User: The target is a GIY-YIG domain-containing protein, possibly just one domain of it: MNWLVYLIRCSDGTLYTGITTDIERRLREHATGKGAKYFRGRQPVELLYLEEGHDRSSASKREIAIKRLRRTEKDLLPASTSNSLSRPDFALSWSPLLREVAVRQDPAATAP

The starting binder is a nanobody: QVQLVESGGGLVQPGGSLRLSCVDSRSIYTYKSMNWYRQAPGKERELVAALTSGGSTNYADSVKGRFTISRDNAKNTVYLQMRDLKPEDTAVYYCNLERKYGLVPDPWGQGTQVTVSS

Structure prediction before any mutation:
Amino acid sequence: MNWLVYLIRCSDGTLYTGITTDIERRLREHATGKGAKYFRGRQPVELLYLEEGHDRSSASKREIAIKRLRRTEKDLLPASTSNSLSRPDFALSWSPLLREVAVRQDPAATAP
Amino acid sequence: QVQLVESGGGLVQPGGSLRLSCVDSRSIYTYKSMNWYRQAPGKERELVAALTSGGSTNYADSVKGRFTISRDNAKNTVYLQMRDLKPEDTAVYYCNLERKYGLVPDPWGQGTQVTVSS
């Protein structure tokens, strides 16, 4: 029910696909060495894609499908209508990494 | 792999104009704001202009009324139109994009030199 499928751009330019019930926790795990082995020597740089509306089984199937895409096809996902990050009404309770290193704090942003 | 590329700088006389460009071939849908900074010799880098994804603009007091930030979504390009240039505008100008879901800061590019000299 609350499973998310996500795509991350990494510090070496590669793309990582995963699933989680809590994207903020999972990104923190990847960034601090407590996540996937893939991030030993790589840092997550940007969350590009987030797909809602899954249970564990459907998220796992979608993860496999995305991993099988060619890079040029993965590059199209951020602009697709299935990407929750692109909806104007979408918001995450997102932030510890963004506040610390990546994002200028600007309270003027209108909520999505 | 894809990086921001600044261009349009040069040597200009006081009172002249230049239009700086910043190109990013990646999608712009995840950007929170698009910013221009400058750094003069011996000074800290300072924000000159910002354009939010919602269309709001912000300018340093020293450039208000003279500089205009804008963007062309079809070309993934941000512009800084500079008019009535003064010697104190001499600096290397940098484009920087604040990503909505970025986890680390983007690296700075090489910038583009603007020199205002009589």

Where does it sit?

Advisor: Its CDR3 loop lies along a target strand, with binder L103 and Y101 making backbone hydrogen bonds to target V45 and L47. Binder R99 and, from CDR1, T30 engage target E46. Numbering is sequential along each chain, with no antibody scheme. All structures and binding effects here are model predictions, not experimental findings.

User: Taking the best design so far as the baseline each time, how does G to F at position 102 stack up?

Advisor: It is predicted to fall behind. This CDR3 glycine only grazes target V45 and E46, and the mutant cannot be placed reliably. A large ring may not fit between the loop's backbone anchors.

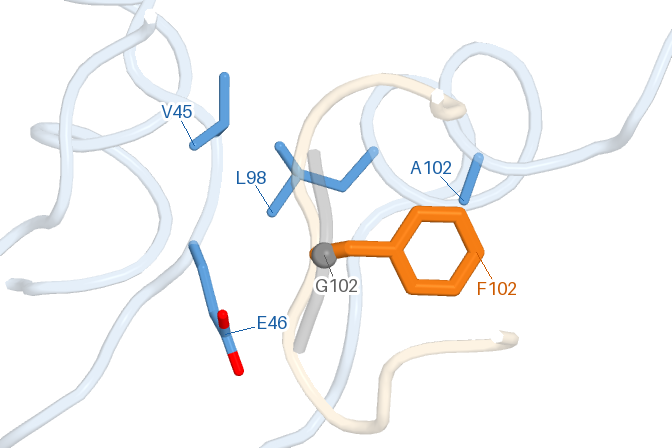
G to F at position 102 near target V45 and E46, with the old side chain gray, the new one orange and target residues blue. In every panel, a dashed line is a polar contact in that particular model; a bond that most other predictions lack is treated as absent in the text.

User: Is affinity gained or lost with A to P at position 50, K to Y at 100 and Y to W at 101?

Advisor: Predicted affinity is lost. Binder A50, in CDR2, has no steady contact and K100 only faint ones, whereas Y101 rests against target L85 and L92. The mutant's placement is uncertain, and no single mutation can be blamed.

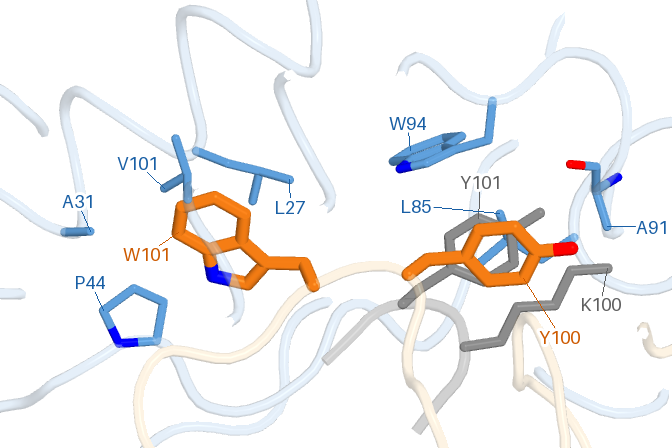
Y to W at position 101 and K to Y at 100, with target L85 and W94.

User: If we introduce R to Y at position 26, should the binder improve?

Advisor: Yes, improvement is expected, and this becomes the baseline. The CDR1 arginine has no steady partner, while tyrosine lies against target R9 as the binder repositions. An aromatic ring probably suits that positive neighbor better than another positive charge.

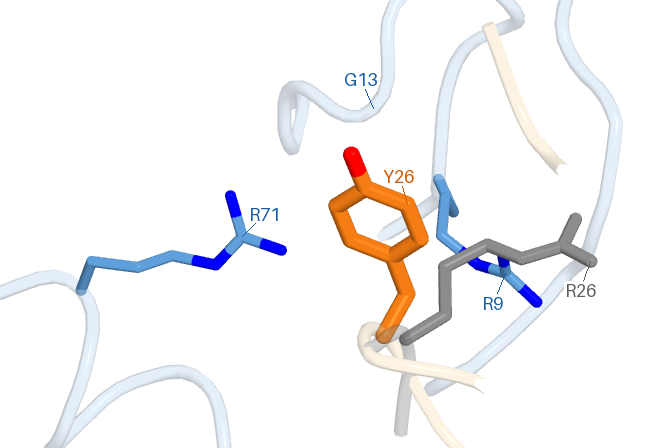
R to Y at position 26 with target R9 and G13, the old binder laid onto the new pose.

User: What does L to Y at position 103 do to binding?

Advisor: Modelled binding weakens. Leucine nestles among target L27, P44, V45, E46 and P96. Tyrosine adds a hydrogen bond to the L27 backbone, but the binder moves, and its Y101 and V104 lose side-chain contact with the target strand. The ring may be too bulky.

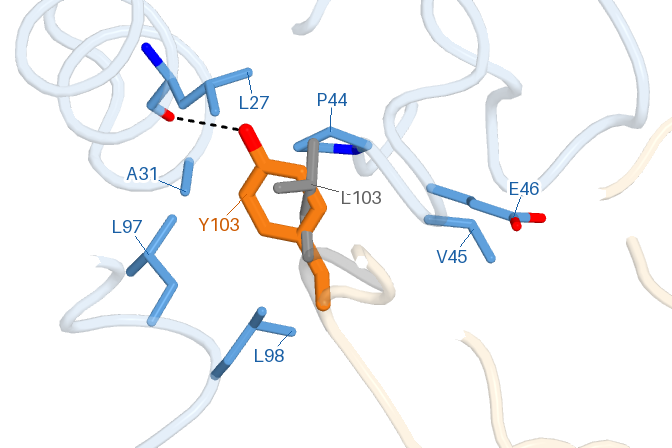
L to Y at position 103, with target L27, A31, P44 and V45.

User: How does L to T at position 103 compare with the baseline?

Advisor: It is predicted to be far behind, with no dependable bound arrangement. Threonine is probably too short and polar to replace leucine in this largely hydrophobic pocket.

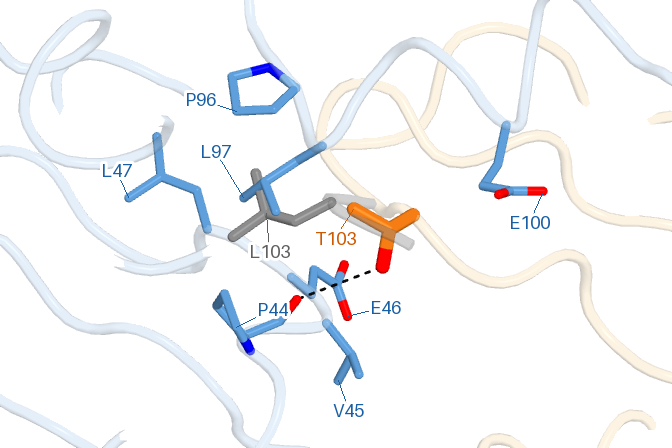
L to T at position 103, with target P44, V45 and P96.

User: Does V to W at position 104 lose or gain affinity?

Advisor: It loses predicted affinity. Valine touches target V45; tryptophan also reaches Q43 and hydrogen-bonds to the P44 backbone. However, binder L103 trades target E46 and P96 for W94, so the extra bulk may unsettle the loop.

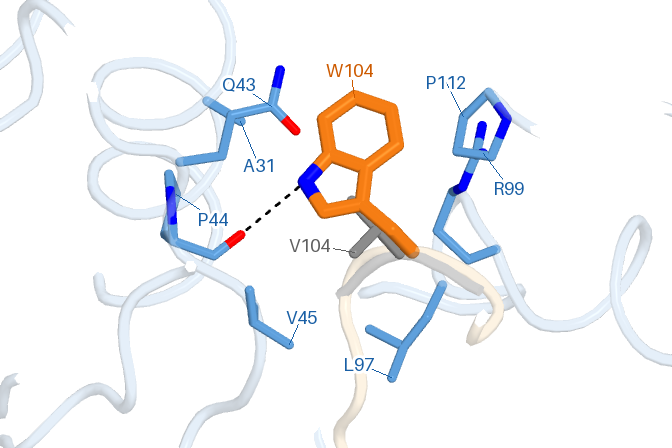
V to W at position 104, with target Q43, P44 and V45.

User: Should we expect improvement from T to F at position 30?

Advisor: Yes, the prediction improves, and this is the new baseline. Threonine's hydrogen bond to target E46 gives way to a ring against P78, L85 and S86, while binder Y29 gains target L48. Covering this mostly nonpolar patch seems worth more than the bond.

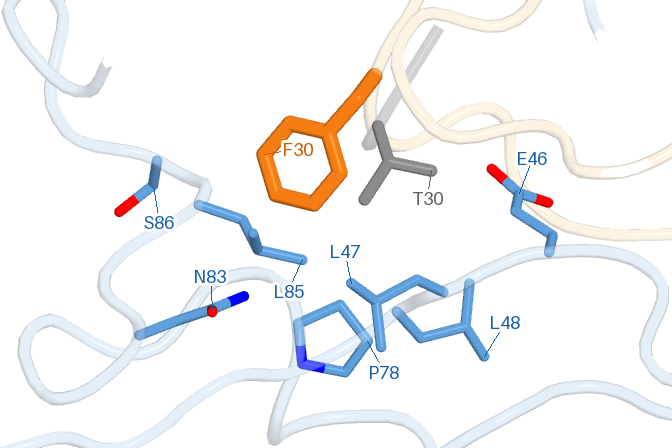
T to F at position 30, with target E46, P78, L85 and S86.

User: What follows from combining F to V at position 30, R to M at 99 and Y to R at 101?

Advisor: Computed binding becomes much weaker. Binder V30 leaves the P78 patch, M99 cannot keep the salt bridge to target E46, and R101 retains its backbone bonds but loses target L92. Binder Y26 also leaves target R9. The separate costs cannot be untangled.

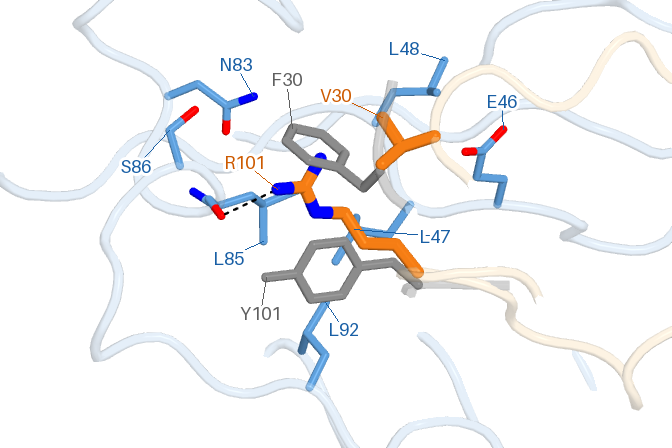
Y to R at position 101 and F to V at 30, with target E46, L85 and L92.

User: Where does Y to K at position 101 stand against the baseline?

Advisor: Far behind in the prediction, with no trustworthy placement. Tyrosine lies among target L47, L85 and L92 and hydrogen-bonds to the L85 backbone. A flexible, charged lysine is presumably a poor partner for those leucines.

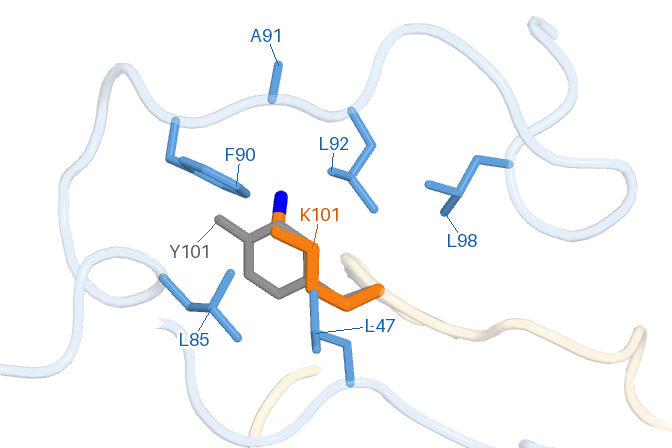
Y to K at position 101, with target L47, L85 and L92.

User: Tell me whether F to R at position 30 loses or gains affinity.

Advisor: A large loss is predicted. Arginine forms a salt bridge with target E46 but abandons P78, L85 and S86, and binder Y29 loses target L48. Charge pairing apparently cannot repay the lost nonpolar contact.

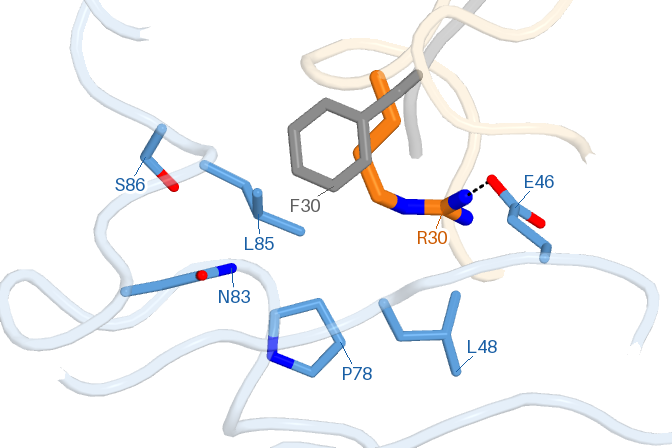
F to R at position 30, with target E46, P78 and L85.

User: Would Y to E at position 26, F to M at 30 and Y to R at 101 together improve the binder?

Advisor: No, expect a steep decline. The rings that meet target R9, P78 and L92 all disappear, and the model cannot settle on a complex. Their loss is a plausible cause, though individual shares are unknown.

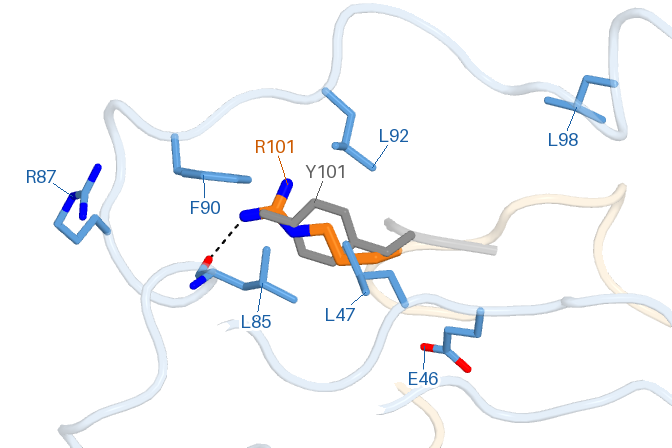
Y to R at position 101, with target L47, L85 and L92.

User: What consequence does F to Y at position 30 have?

Advisor: Predicted binding becomes much weaker. Tyrosine keeps target P78 and hydrogen-bonds to its backbone and to N83, but loses L85 and S86. Accommodating the hydroxyl may pull the ring off its patch.

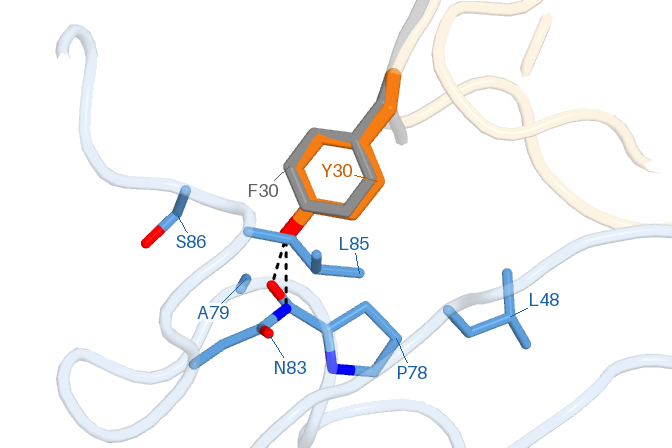
F to Y at position 30, with target P78, N83 and L85.

User: How does F to M at position 30 measure up?

Advisor: It is predicted to trail the baseline, though by less than arginine or tyrosine. Methionine touches target L48 and L85 but misses P78 and S86. It keeps the nonpolar character, yet seems to cover the patch less well than a flat ring.

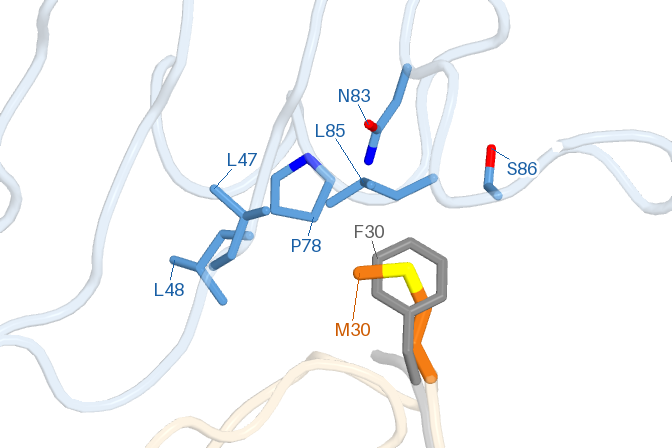
F to M at position 30, with target L48, P78 and L85.

User: Is there a gain or loss in affinity from G to S at position 102?

Advisor: Neither is predicted, so glycine stays. Both residues only skim target V45 and E46. Given the phenylalanine result, there seems to be room for a small side chain, but little for it to grip.

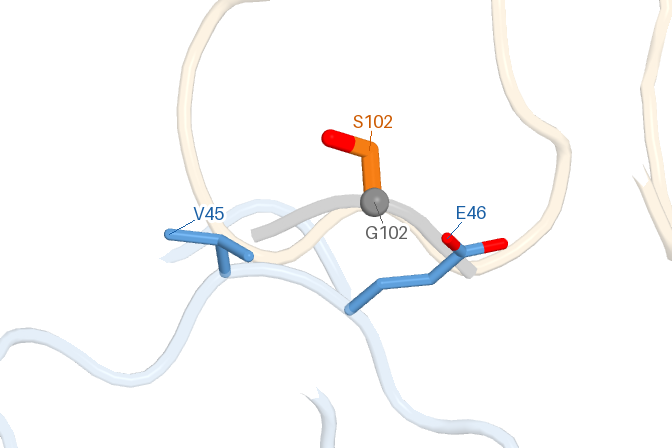
G to S at position 102, with target V45 and E46.

User: If we introduce Y to N at position 26, Y to K at 101 and L to D at 103, should binding improve?

Advisor: No, a large decline is expected, and the binder's location becomes uncertain. Lysine at 101 is already very costly alone. Losing the ring beside target R9 and putting a charge near L27 and V45 may add to that.

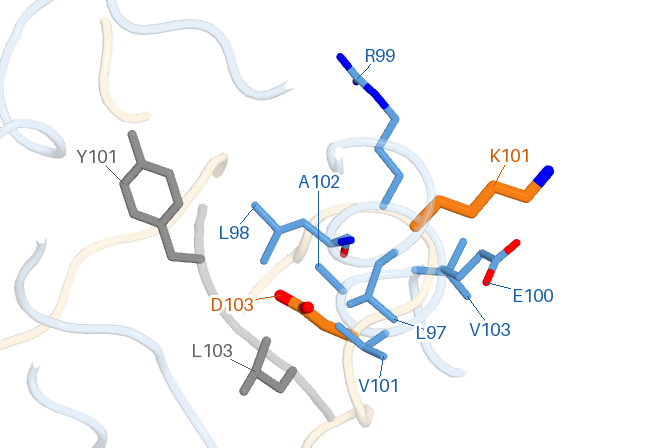
L to D at position 103 and Y to K at 101 near target L97 and L98, the mutant laid onto the earlier design's pose.

User: What effect does P to N at position 105 have?

Advisor: Modelled binding is essentially unchanged, so proline stays. It brushes target V101 and V103, while asparagine leans on target R104. That contact, toward the target's chain end, seems to add little.

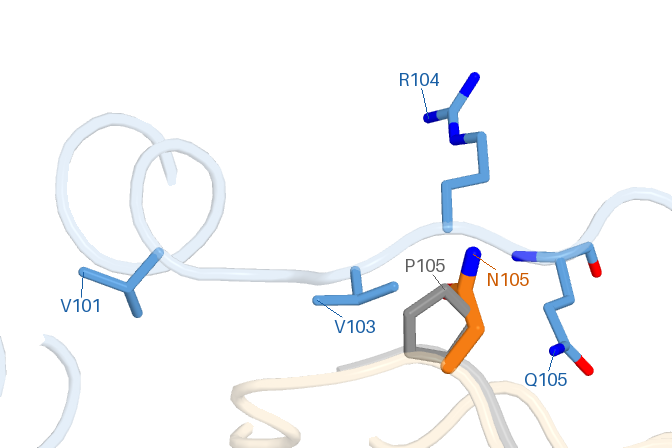
P to N at position 105, with target V101, V103 and R104.

User: How does the mutant with K to R at position 100, L to I at 103 and P to V at 105 stack up?

Advisor: It is predicted to be ahead, and becomes the baseline. Unlike the unengaged lysine, binder R100 hydrogen-bonds to the backbone of target R87, P88 and F90. Binder I103 keeps leucine's contacts and adds target I8, L47 and W94. Binder V105 lies against target P96, L97 and L98, with backbone bonds to L97 and R99.

Replacing proline frees a backbone NH, which may help CDR3 pair with this target loop, although asparagine alone brings no gain. No mutation can be credited individually.

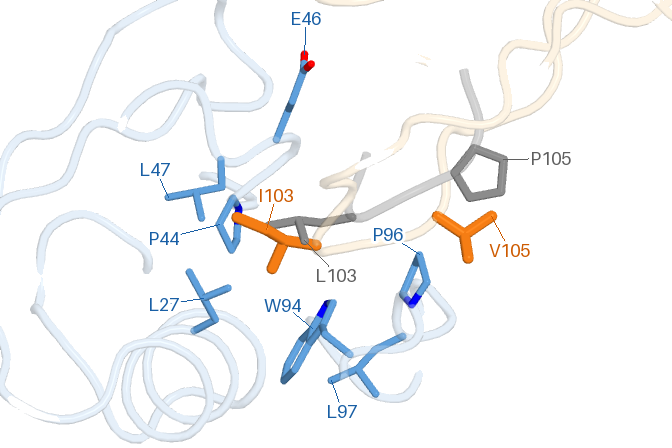
L to I at position 103 and P to V at 105, with target L27, W94, P96 and L97.

User: Does V to E at position 105 lose or gain affinity?

Advisor: Neither, by prediction, so valine stays. Glutamate keeps the backbone bonds to target L97 and R99 and still touches P96 and L98. The backbone appears to matter more here than the side chain.

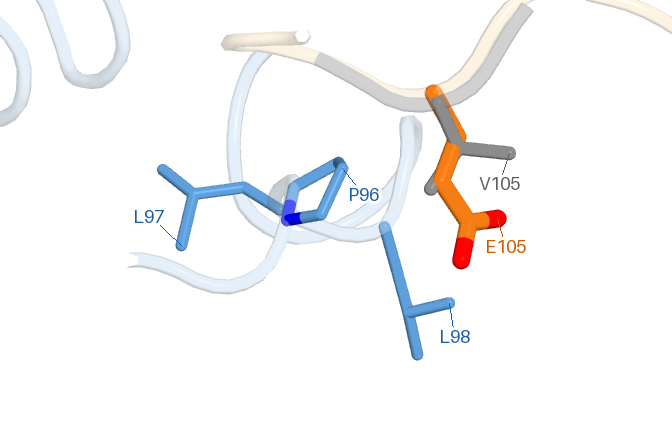
V to E at position 105, with target P96, L97 and L98.

User: Which design is best overall?

Advisor: The one carrying Y26, F30, R100, I103 and V105. It is predicted to bind far better than the start, with a confidently modelled interface.

Its sequence is: QVQLVESGGGLVQPGGSLRLSCVDSYSIYFYKSMNWYRQAPGKERELVAALTSGGSTNYADSVKGRFTISRDNAKNTVYLQMRDLKPEDTAVYYCNLERRYGIVVDPWGQGTQVTVSS

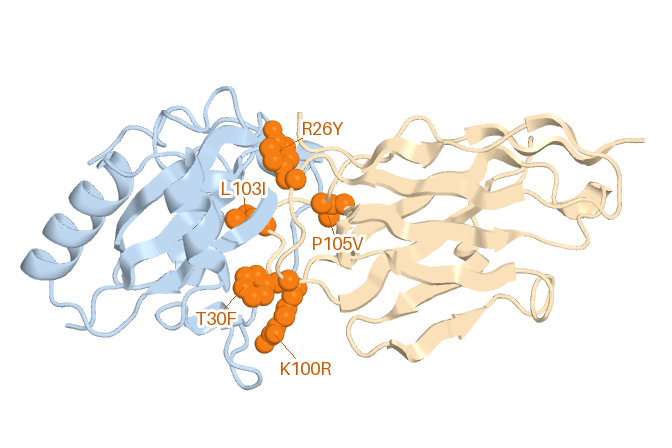
The final complex, with the target pale blue, the binder pale orange and side chains that differ from the start as orange spheres.

User: What does this target want from a binder?

Advisor: The predictions favor a CDR3 that bonds backbone to backbone with target V45 and L47 and with the loop around L97. They favor tyrosine at binder position 101, among the target's leucines, and leucine or isoleucine at 103. In CDR1, they prefer tyrosine at 26 against target R9 and phenylalanine at 30 against P78 and L85.

Arginines at binder positions 99 and 100 supply a salt bridge and hydrogen bonds, though neither is tested alone. Position 102 does best small, while 105 tolerates either valine or glutamate.

The predictions disfavor large rings at 102, 103 and 104, threonine at 103, lysine at 101, and a charge or hydroxyl at 30. On this surface, a new hydrogen bond or salt bridge is not expected to make up for disturbing a good nonpolar fit.